The starting design was an antibody Fv directed at a Mos1 transposase HTH domain-containing protein from Trichuris suis. Every structure and binding effect described here was computed, and none was measured.

Target sequence: MENRVDVRFQQRAVIKFLFHEGVSSDEIHRRLLEVYKDDALSYPRVKFWIAEFRRGRESICDEPRSGRPIEAASNENVAAMNKMVLENRRIAIAEIMARTKLSCGTVESILRDHLRL

Starting design: VH: DVQLQESGPSLVKPSQTLSLTCSVTGDSISLYDWSWIRKFPGNRLEYMGYVDDGGGAVYNPSLKSRISITRDTSKNQYYLDLNSVTTEDTATYYCANNWGPYWGQGTLVTVSA VL: DIVLTQSPATLSVTPGNSVSLSCRASQSISDDLHWYQQKSHESPRLLIKYADEHESGIPSRFRGRGRGTRFRLSINSVETEDFGMYFCQQMRTDVSTFGGGTKLEIK

In silico complex, binder last:
Amino acid sequence: MENRVDVRFQQRAVIKFLFHEGVSSDEIHRRLLEVYKDDALSYPRVKFWIAEFRRGRESICDEPRSGRPIEAASNENVAAMNKMVLENRRIAIAEIMARTKLSCGTVESILRDHLRL
Amino acid sequence: DVQLQESGPSLVKPSQTLSLTCSVTGDSISLYDWSWIRKFPGNRLEYMGYVDDGGGAVYNPSLKSRISITRDTSKNQYYLDLNSVTTEDTATYYCANNWGPYWGQGTLVTVSA
Amino acid sequence: DIVLTQSPATLSVTPGNSVSLSCRASQSISDDLHWYQQKSHESPRLLIKYADEHESGIPSRFRGRGRGTRFRLSINSVETEDFGMYFCQQMRTDVSTFGGGTKLEIK
Repeated sequence: MENRVDVRFQQRAVIKFLFHEGVSSDEIHRRLLEVYKDDALSYPRVKFWIAEFRRGRESICDEPRSGRPIEAASNENVAAMNKMVLENRRIAIAEIMARTKLSCGTVESILRDHLRL
Repeated sequence: DVQLQESGPSLVKPSQTLSLTCSVTGDSISLYDWSWIRKFPGNRLEYMGYVDDGGGAVYNPSLKSRISITRDTSKNQYYLDLNSVTTEDTATYYCANNWGPYWGQGTLVTVSA
Repeated sequence: DIVLTQSPATLSVTPGNSVSLSCRASQSISDDLHWYQQKSHESPRLLIKYADEHESGIPSRFRGRGRGTRFRLSINSVETEDFGMYFCQQMRTDVSTFGGGTKLEIK
């Protein structure tokens, strides 16, 4: 069962893809409304993400919060994620977050820096 | 670091046009949406509108016949024009990036004969 | 228009005690609700975005919660620098609106 966190990350990924295709903000929002209905991101929120991607942001994750522990890339976390990715190479970031209890930024860092994906 | 600074007259006569400038440093204004907000005496905040990344604008319907928000990307500035002002337009005017967190310091504009 | 109603209008508190501020929307705004602090002669300061996310540098004693039409801002162990005005803002619609504010003052 998908949860609200997973649906939000799905929409950010869709926004990123359509933005790079050159689709306008109005049309991106219209398509999200068709698919996600009541769960669709608001138009101002869609425009926020487009602006972030336009200025070069690559991550769909929330910004890090102040005071978050820095030990998230431990050997245990890297090994757990490697097993999940080997079992399902199409695994979504939101599913990795839910199963590992790691932040979005930590999951992206491990995928990029430790698993070379 | 993004910084915004409002400039313009502090006193405007009724029926005239109030014109303000927001100067932005630390980033290009073409990458974001930029808004004007005002605070009336008595601490009521009103969102006035914004100019988008393509230079189009969206306005609060209560101001639509009197307001214009424009930009000049070469100067990294955007502007507020409010026509036909009355004493009820006396407020502190802020420029801001539309989603936060960057706000100018605010400029008090008094409308009085 | 989406109307935001803040209550109470004024909260008096002794430093060290905790408070909770209310913001109610006239229709559902999901989690598109932000909280600002404004002290005298200063610009608004973003505290909480999207109901419960801290803006960078905001102390953990500020907590937001809520969804739909009812939102709260909690301040645990109020400090002297916390006194001032607090506003909620909805960013659900293209034209945003603000609540009327809650004044937090020393008892």

Numbering runs sequentially along each chain. Binder residues are labelled VH or VL, and unlabelled residues belong to the target.

The Fv sat on a largely helical surface rich in positive charge. VH Trp99, in CDR-H3, packed against Lys47, Phe48 and Ala51 and hydrogen-bonded to the Pro44 backbone. In CDR-H1, VH Leu31 lay against Arg54 and VH Tyr32 against Ala51 and Arg55. Salt bridges joined VH Asp33 to Lys47, VH Asp53 to Arg54, VL Asp31 and VL Asp32 to Arg45, and VL Glu53 to Arg8. Each candidate was compared with the parent, meaning the best design up to that point.

Our model suggested that VH Tyr50Leu with VL Asp94Ser enhanced recognition of the target. In CDR-H2, the leucine gave up the tyrosine's hydrogen bond to Lys47. In CDR-L3, the aspartate had packed against Tyr43, whereas serine only grazed Tyr43 and Pro44. Meanwhile, new salt bridges linked VH Asp53 to Lys47 and VL Glu53 to Arg45, which may have outweighed those losses, though neither replacement could be credited alone. This candidate became the parent.

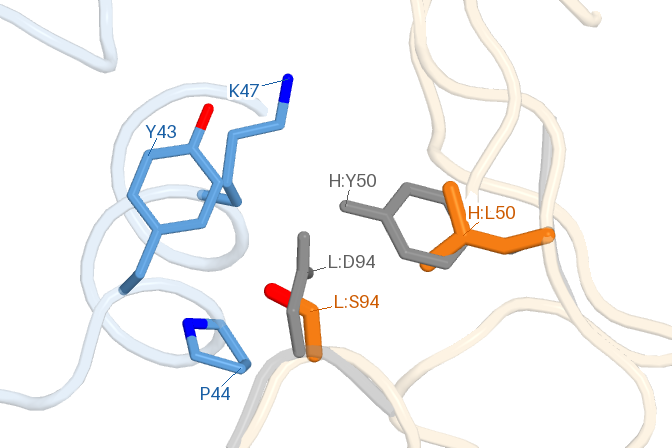
VL Asp94Ser and VH Tyr50Leu near Tyr43, Pro44 and Lys47, with old side chains in gray, new ones in orange and target residues in blue. In every panel, a dashed line is a polar contact in that particular model; the description keeps to bonds found in a majority of the models.

The form carrying VH Ser30Trp and VL Tyr50Asp was predicted to grip the target less tightly. The tryptophan packed against Arg54, which serine had only brushed. In CDR-L2, the aspartate kept the tyrosine's contact with Arg45, adding a salt bridge to it and a backbone hydrogen bond to Arg8. However, VH Trp99 lost its bond to Pro44, and VH Asp53 its packing against Arg54. Local gains may have come at the expense of the central fit, and the parent was kept.

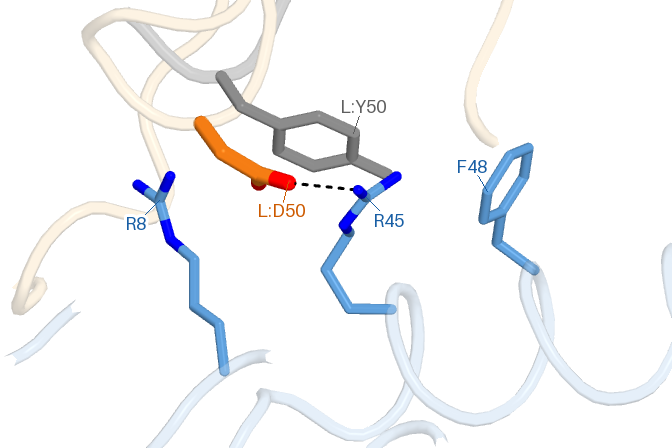
VL Tyr50Asp beside Arg8, Arg45 and Phe48.

Modelled in complex with the target, the variant with VH Leu31Asp and VL Ser94Gly was seemingly a weaker binder. The leucine had spanned Arg54 and Arg55, while aspartate engaged only Arg55, by packing and a salt bridge. Glycine lost the serine's light touch on Tyr43 and Pro44. Arginine has a hydrocarbon stem as well as a charged tip, and covering those stems may have mattered more here than pairing a charge. Neither replacement was retained.

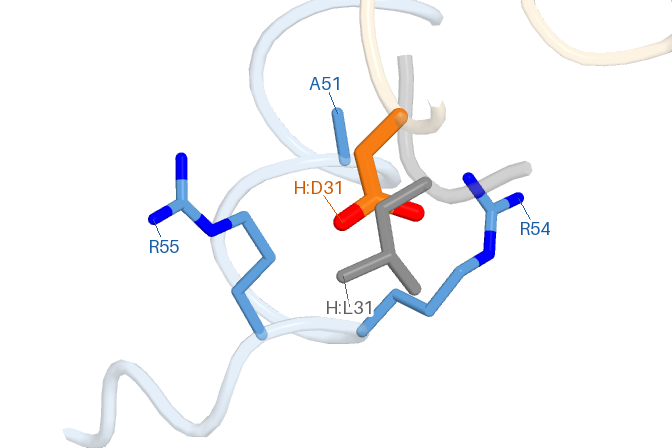
VH Leu31Asp beside Ala51, Arg54 and Arg55.

The candidate combining VH Leu31Glu and VL Tyr50Leu was expected to lose a great deal of affinity. Glutamate packed and paired with Arg54 but left Arg55, and VL Leu50 lay against Arg45 and Phe48. The whole pose shifted, breaking the VH Tyr32 hydrogen bond to Arg55 and the VH Asp53 salt bridge to Arg54. The new charge pair thus came with the loss of an existing one, and the candidate was dropped.

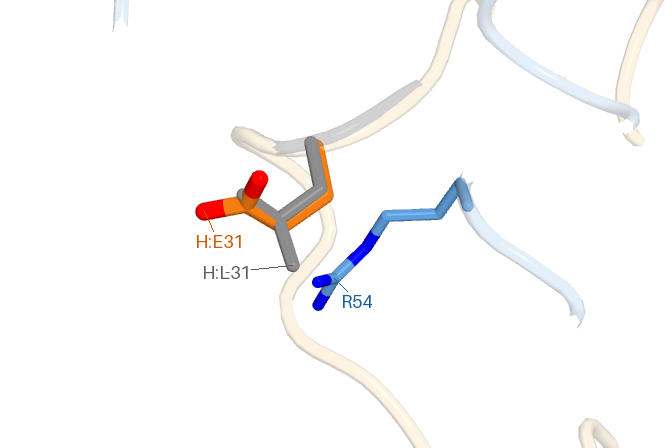
VH Leu31Glu beside Arg54, with the parent laid onto the new pose.

Per the model, VH Asp27Arg with VL Lys49Gly probably impaired recognition. The CDR-H1 aspartate had just reached Arg55, and arginine put a like charge beside it. The framework lysine had grazed Glu63, whereas glycine made no lasting contact. Repulsion was a plausible cause, uncompensated by new VH Tyr32 contacts with Ala51 and Glu52. The parent stayed.

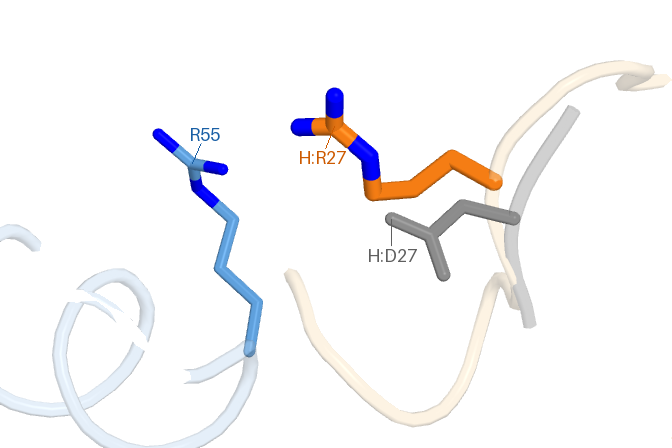
VH Asp27Arg beside Arg55.

Our model suggested that VH Trp99Asn with VL Val95Pro severely hindered recognition. Asparagine preserved the hydrogen bond to the Pro44 backbone and packed against that proline, but could not cover Lys47, Phe48 and Ala51 as the broad indole ring had. VL position 95 made no lasting contact before or after. Lost packing was the likeliest explanation, although proline could also have altered CDR-L3. The pair was discarded.

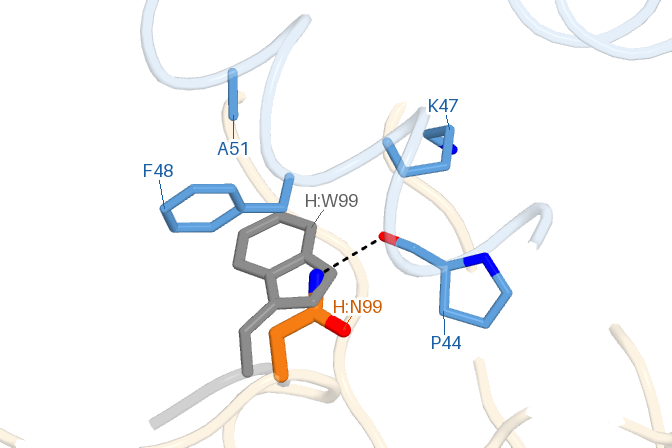
VH Trp99Asn beside Pro44, Lys47, Phe48 and Ala51.

The VH Asp33Thr and VH Asp52Ser form was predicted to hold the target far less tightly. In the parent, VH Asp33 formed a salt bridge with Lys47, and VH Asp52 lay at the edge of contact with it. The candidate could not be placed reliably, so its contacts were unknown. Stripping negative charge from around the lysine may have removed an anchor, and the parent stood.

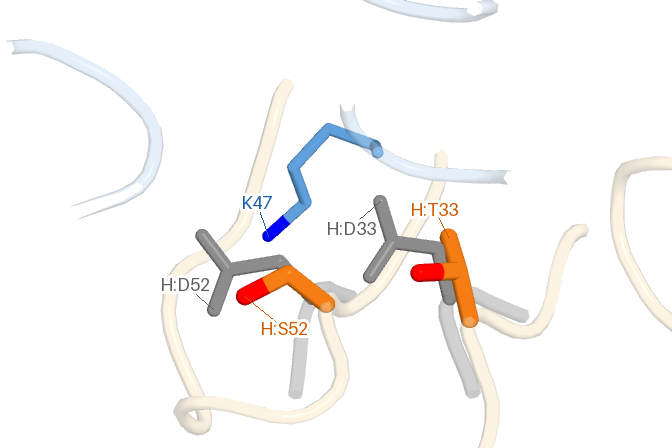
VH Asp33Thr and VH Asp52Ser near Lys47, with the variant laid onto the parent's pose.

With VL Asp32Glu and VL Asp52Ser, the modelled complex pointed to a weaker binder. In CDR-L1, the longer glutamate hydrogen-bonded to Ser42 and packed against Arg45, but lacked the aspartate's salt bridge to that arginine. The VL Glu53 bridge to Arg45 also disappeared, while VL position 52 only skimmed Arg65 in either form. Keeping the charge was apparently insufficient when its reach changed. These replacements were set aside.

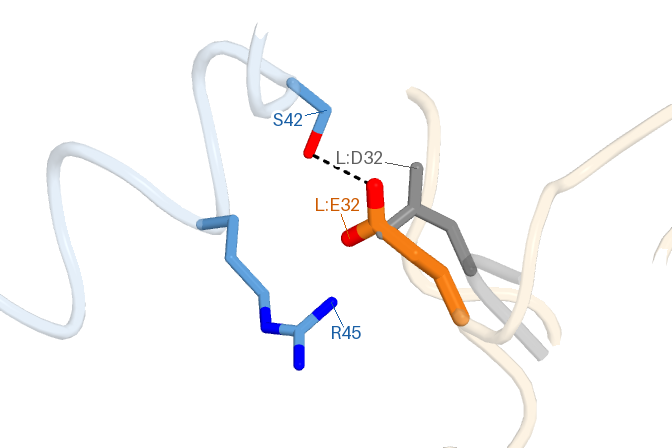
VL Asp32Glu beside Ser42 and Arg45.

The VH Tyr32Lys and VH Asp52Leu variant was expected to suffer a large loss of affinity. The tyrosine had packed against and hydrogen-bonded to Arg55, and the aspartate had lain near Lys47. No dependable binding arrangement emerged. Adding a positive charge and removing a negative one probably suited this basic surface poorly, and the candidate went no further.

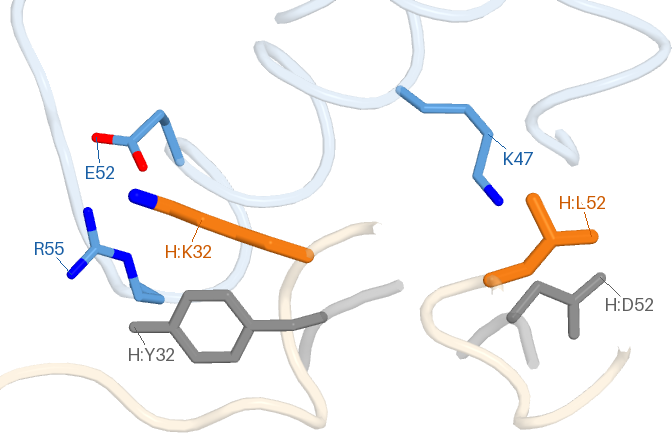
VH Tyr32Lys and VH Asp52Leu with Lys47, Glu52 and Arg55.

According to the model, VH Leu31Tyr with VH Tyr32Arg probably weakened recognition. VH Tyr31 packed against Arg54 but not Arg55. VH Arg32 found a salt bridge with Glu52, yet replaced the hydrogen bond and packing at Arg55 with a nearby like charge. VH Asp53 also stopped packing against Arg54. Leaving Arg55 so poorly partnered offered a reasonable explanation, and the parent was retained.

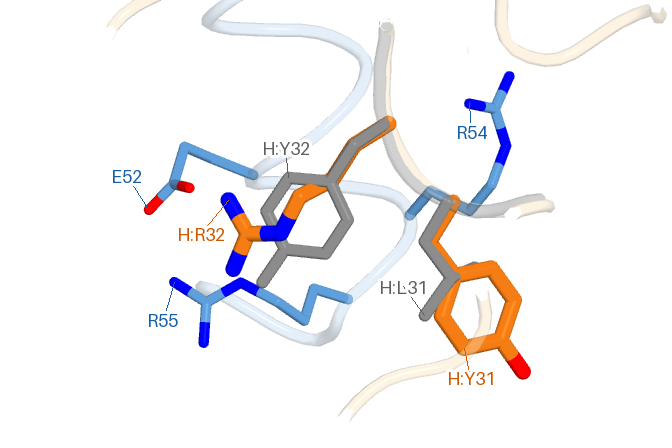
VH Leu31Tyr and VH Tyr32Arg beside Glu52, Arg54 and Arg55.

Our model suggested that VL Thr93Ser with VL Ser94Tyr hindered recognition. VL position 93 still only brushed Pro44, while the tyrosine turned a faint contact into packing against Tyr43 and Pro44 and hydrogen-bonded to Lys47. Across the interface, though, VH Leu31 lost its packing against Arg55, as did VH Asp53 against Arg54. The bulky ring may have nudged VH out of its preferred seat. The pair was not kept.

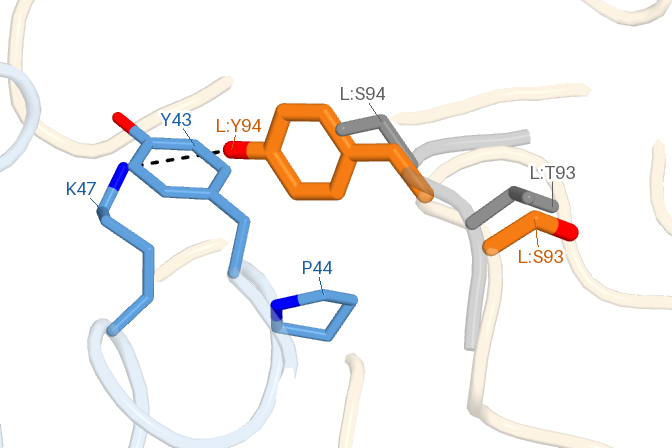
VL Ser94Tyr and VL Thr93Ser beside Tyr43, Pro44 and Lys47.

The VL Arg92Gln and VL Thr93Gln form was predicted to grip the target about as tightly as the parent. The arginine had skimmed Asp38, Ala40, Ser42 and Pro44, and its replacement skimmed Ser42, Tyr43 and Pro44. VL position 93 stayed marginally in touch with Pro44, and VL Asp32 gained a hydrogen bond to Ser42. These peripheral positions seemed tolerant, but with no clear advantage the parent remained.

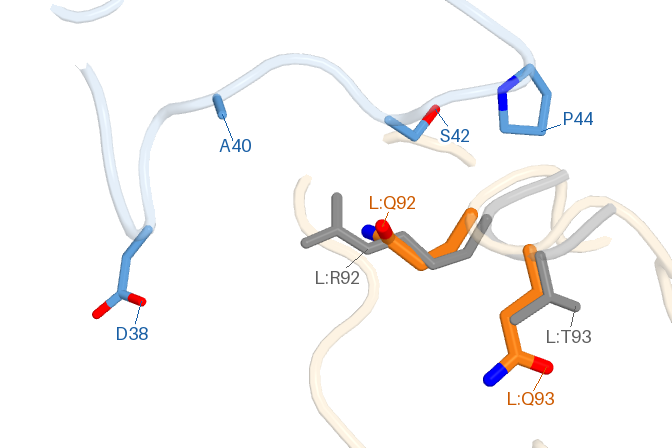
VL Arg92Gln and VL Thr93Gln near Asp38, Ala40, Ser42 and Pro44.

Modelled with the target, the variant carrying VH Leu31Ile and VH Tyr32Ser was seemingly a stronger binder. Isoleucine kept the leucine's packing against Arg54 and Arg55, extended it to Ala51, and added a backbone hydrogen bond to Arg54. Serine gave up the ring's packing but still hydrogen-bonded to Arg55. A branched hydrophobic residue with a small polar neighbour may have let CDR-H1 settle more snugly against the helix, though their separate effects were unresolved. This candidate became the parent.

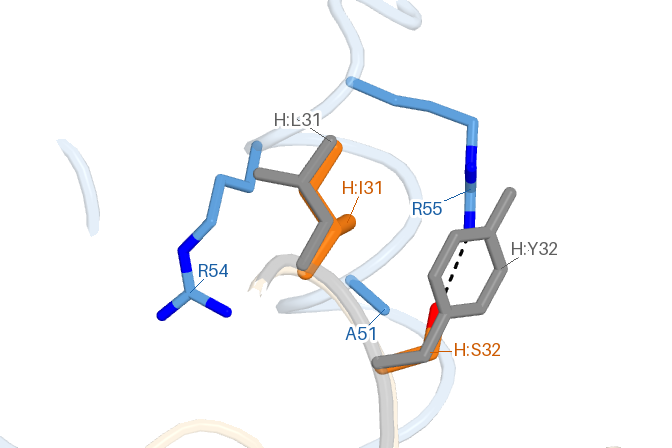
VH Leu31Ile and VH Tyr32Ser beside Ala51, Arg54 and Arg55.

The candidate with VH Asp53Gly and VL Ser94Leu was expected to lose affinity. Glycine abolished the CDR-H2 aspartate's salt bridges to Lys47 and Arg54, although VH Asp52 then paired with Lys47. Leucine packed against Tyr43 and Pro44, which serine had only grazed. The added packing apparently did not make up for an acid that linked neighbouring basic residues, and neither replacement was carried forward.

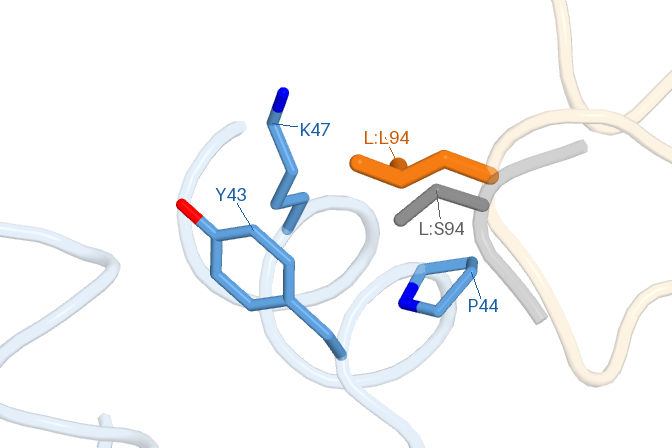
VL Ser94Leu beside Tyr43, Pro44 and Lys47.

Per the model, VH Asp27Glu with VL Asp31Ser probably impaired recognition. In this parent VH Asp27 formed a salt bridge with Arg55, and glutamate preserved it. VL Asp31 had bridged Arg8 and Arg45, whereas serine merely brushed Arg45. That loss of charge pairing was the more likely cause, and the parent was kept.

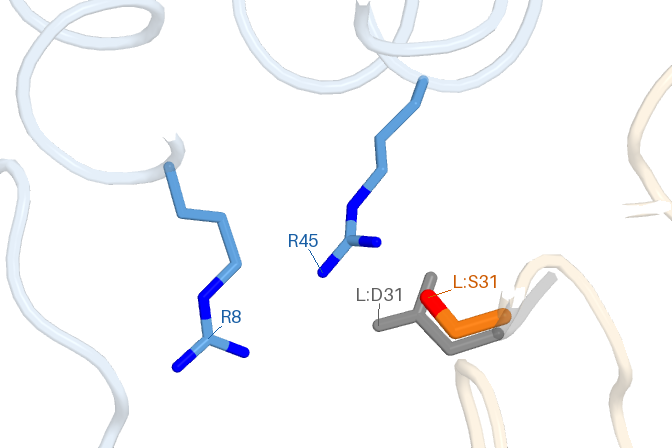
VL Asp31Ser beside Arg8 and Arg45.

The best design overall carried VH Leu31Ile, VH Tyr32Ser, VH Tyr50Leu and VL Asp94Ser. It was predicted to bind better than the starting design, with a confidently modelled interface.

Final design: VH: DVQLQESGPSLVKPSQTLSLTCSVTGDSISISDWSWIRKFPGNRLEYMGLVDDGGGAVYNPSLKSRISITRDTSKNQYYLDLNSVTTEDTATYYCANNWGPYWGQGTLVTVSA VL: DIVLTQSPATLSVTPGNSVSLSCRASQSISDDLHWYQQKSHESPRLLIKYADEHESGIPSRFRGRGRGTRFRLSINSVETEDFGMYFCQQMRTSVSTFGGGTKLEIK

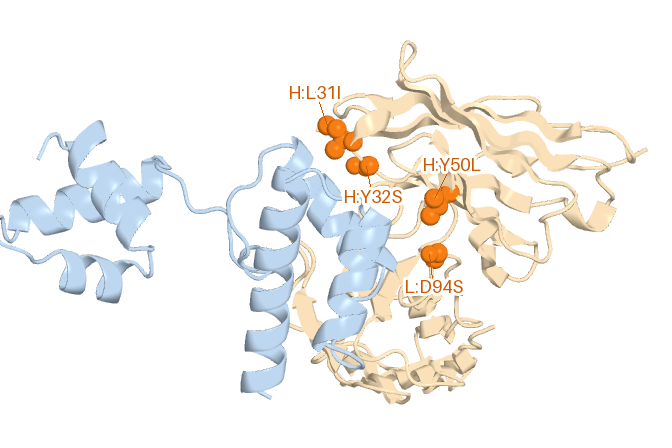
The whole final complex, with the target in pale blue, the binder in pale orange and side chains that differ from the start as orange spheres.

Because replacements were tested in pairs, the lessons for single positions remained inferences. The predictions favored a large aromatic residue at VH 99 to cover Lys47, Phe48 and Ala51, a branched hydrophobic residue at VH 31 along Arg54 and Arg55, and a small hydrogen-bonding neighbour at VH 32. Around these they favored acids facing the target's basic side chains: VH Asp33, VH Asp52 and VH Asp53 near Lys47, the last also reaching Arg54, and VH Asp27 at Arg55. VL Asp31, VL Asp32 and VL Glu53 served Arg45 and Arg8, with VL Tyr50 packed against Arg45. Serine was preferred at VL 94, while VL 92 and VL 93 tolerated glutamine.

The predictions disfavored positive charges near Arg55, shrinking VH Trp99, removing the anchoring acids and lengthening VL Asp32. Acids at VH 31 or VL 50 and bulk at VL 94 appeared only in candidates predicted to bind more weakly, so a new contact was best judged alongside what the rest of the interface gave up.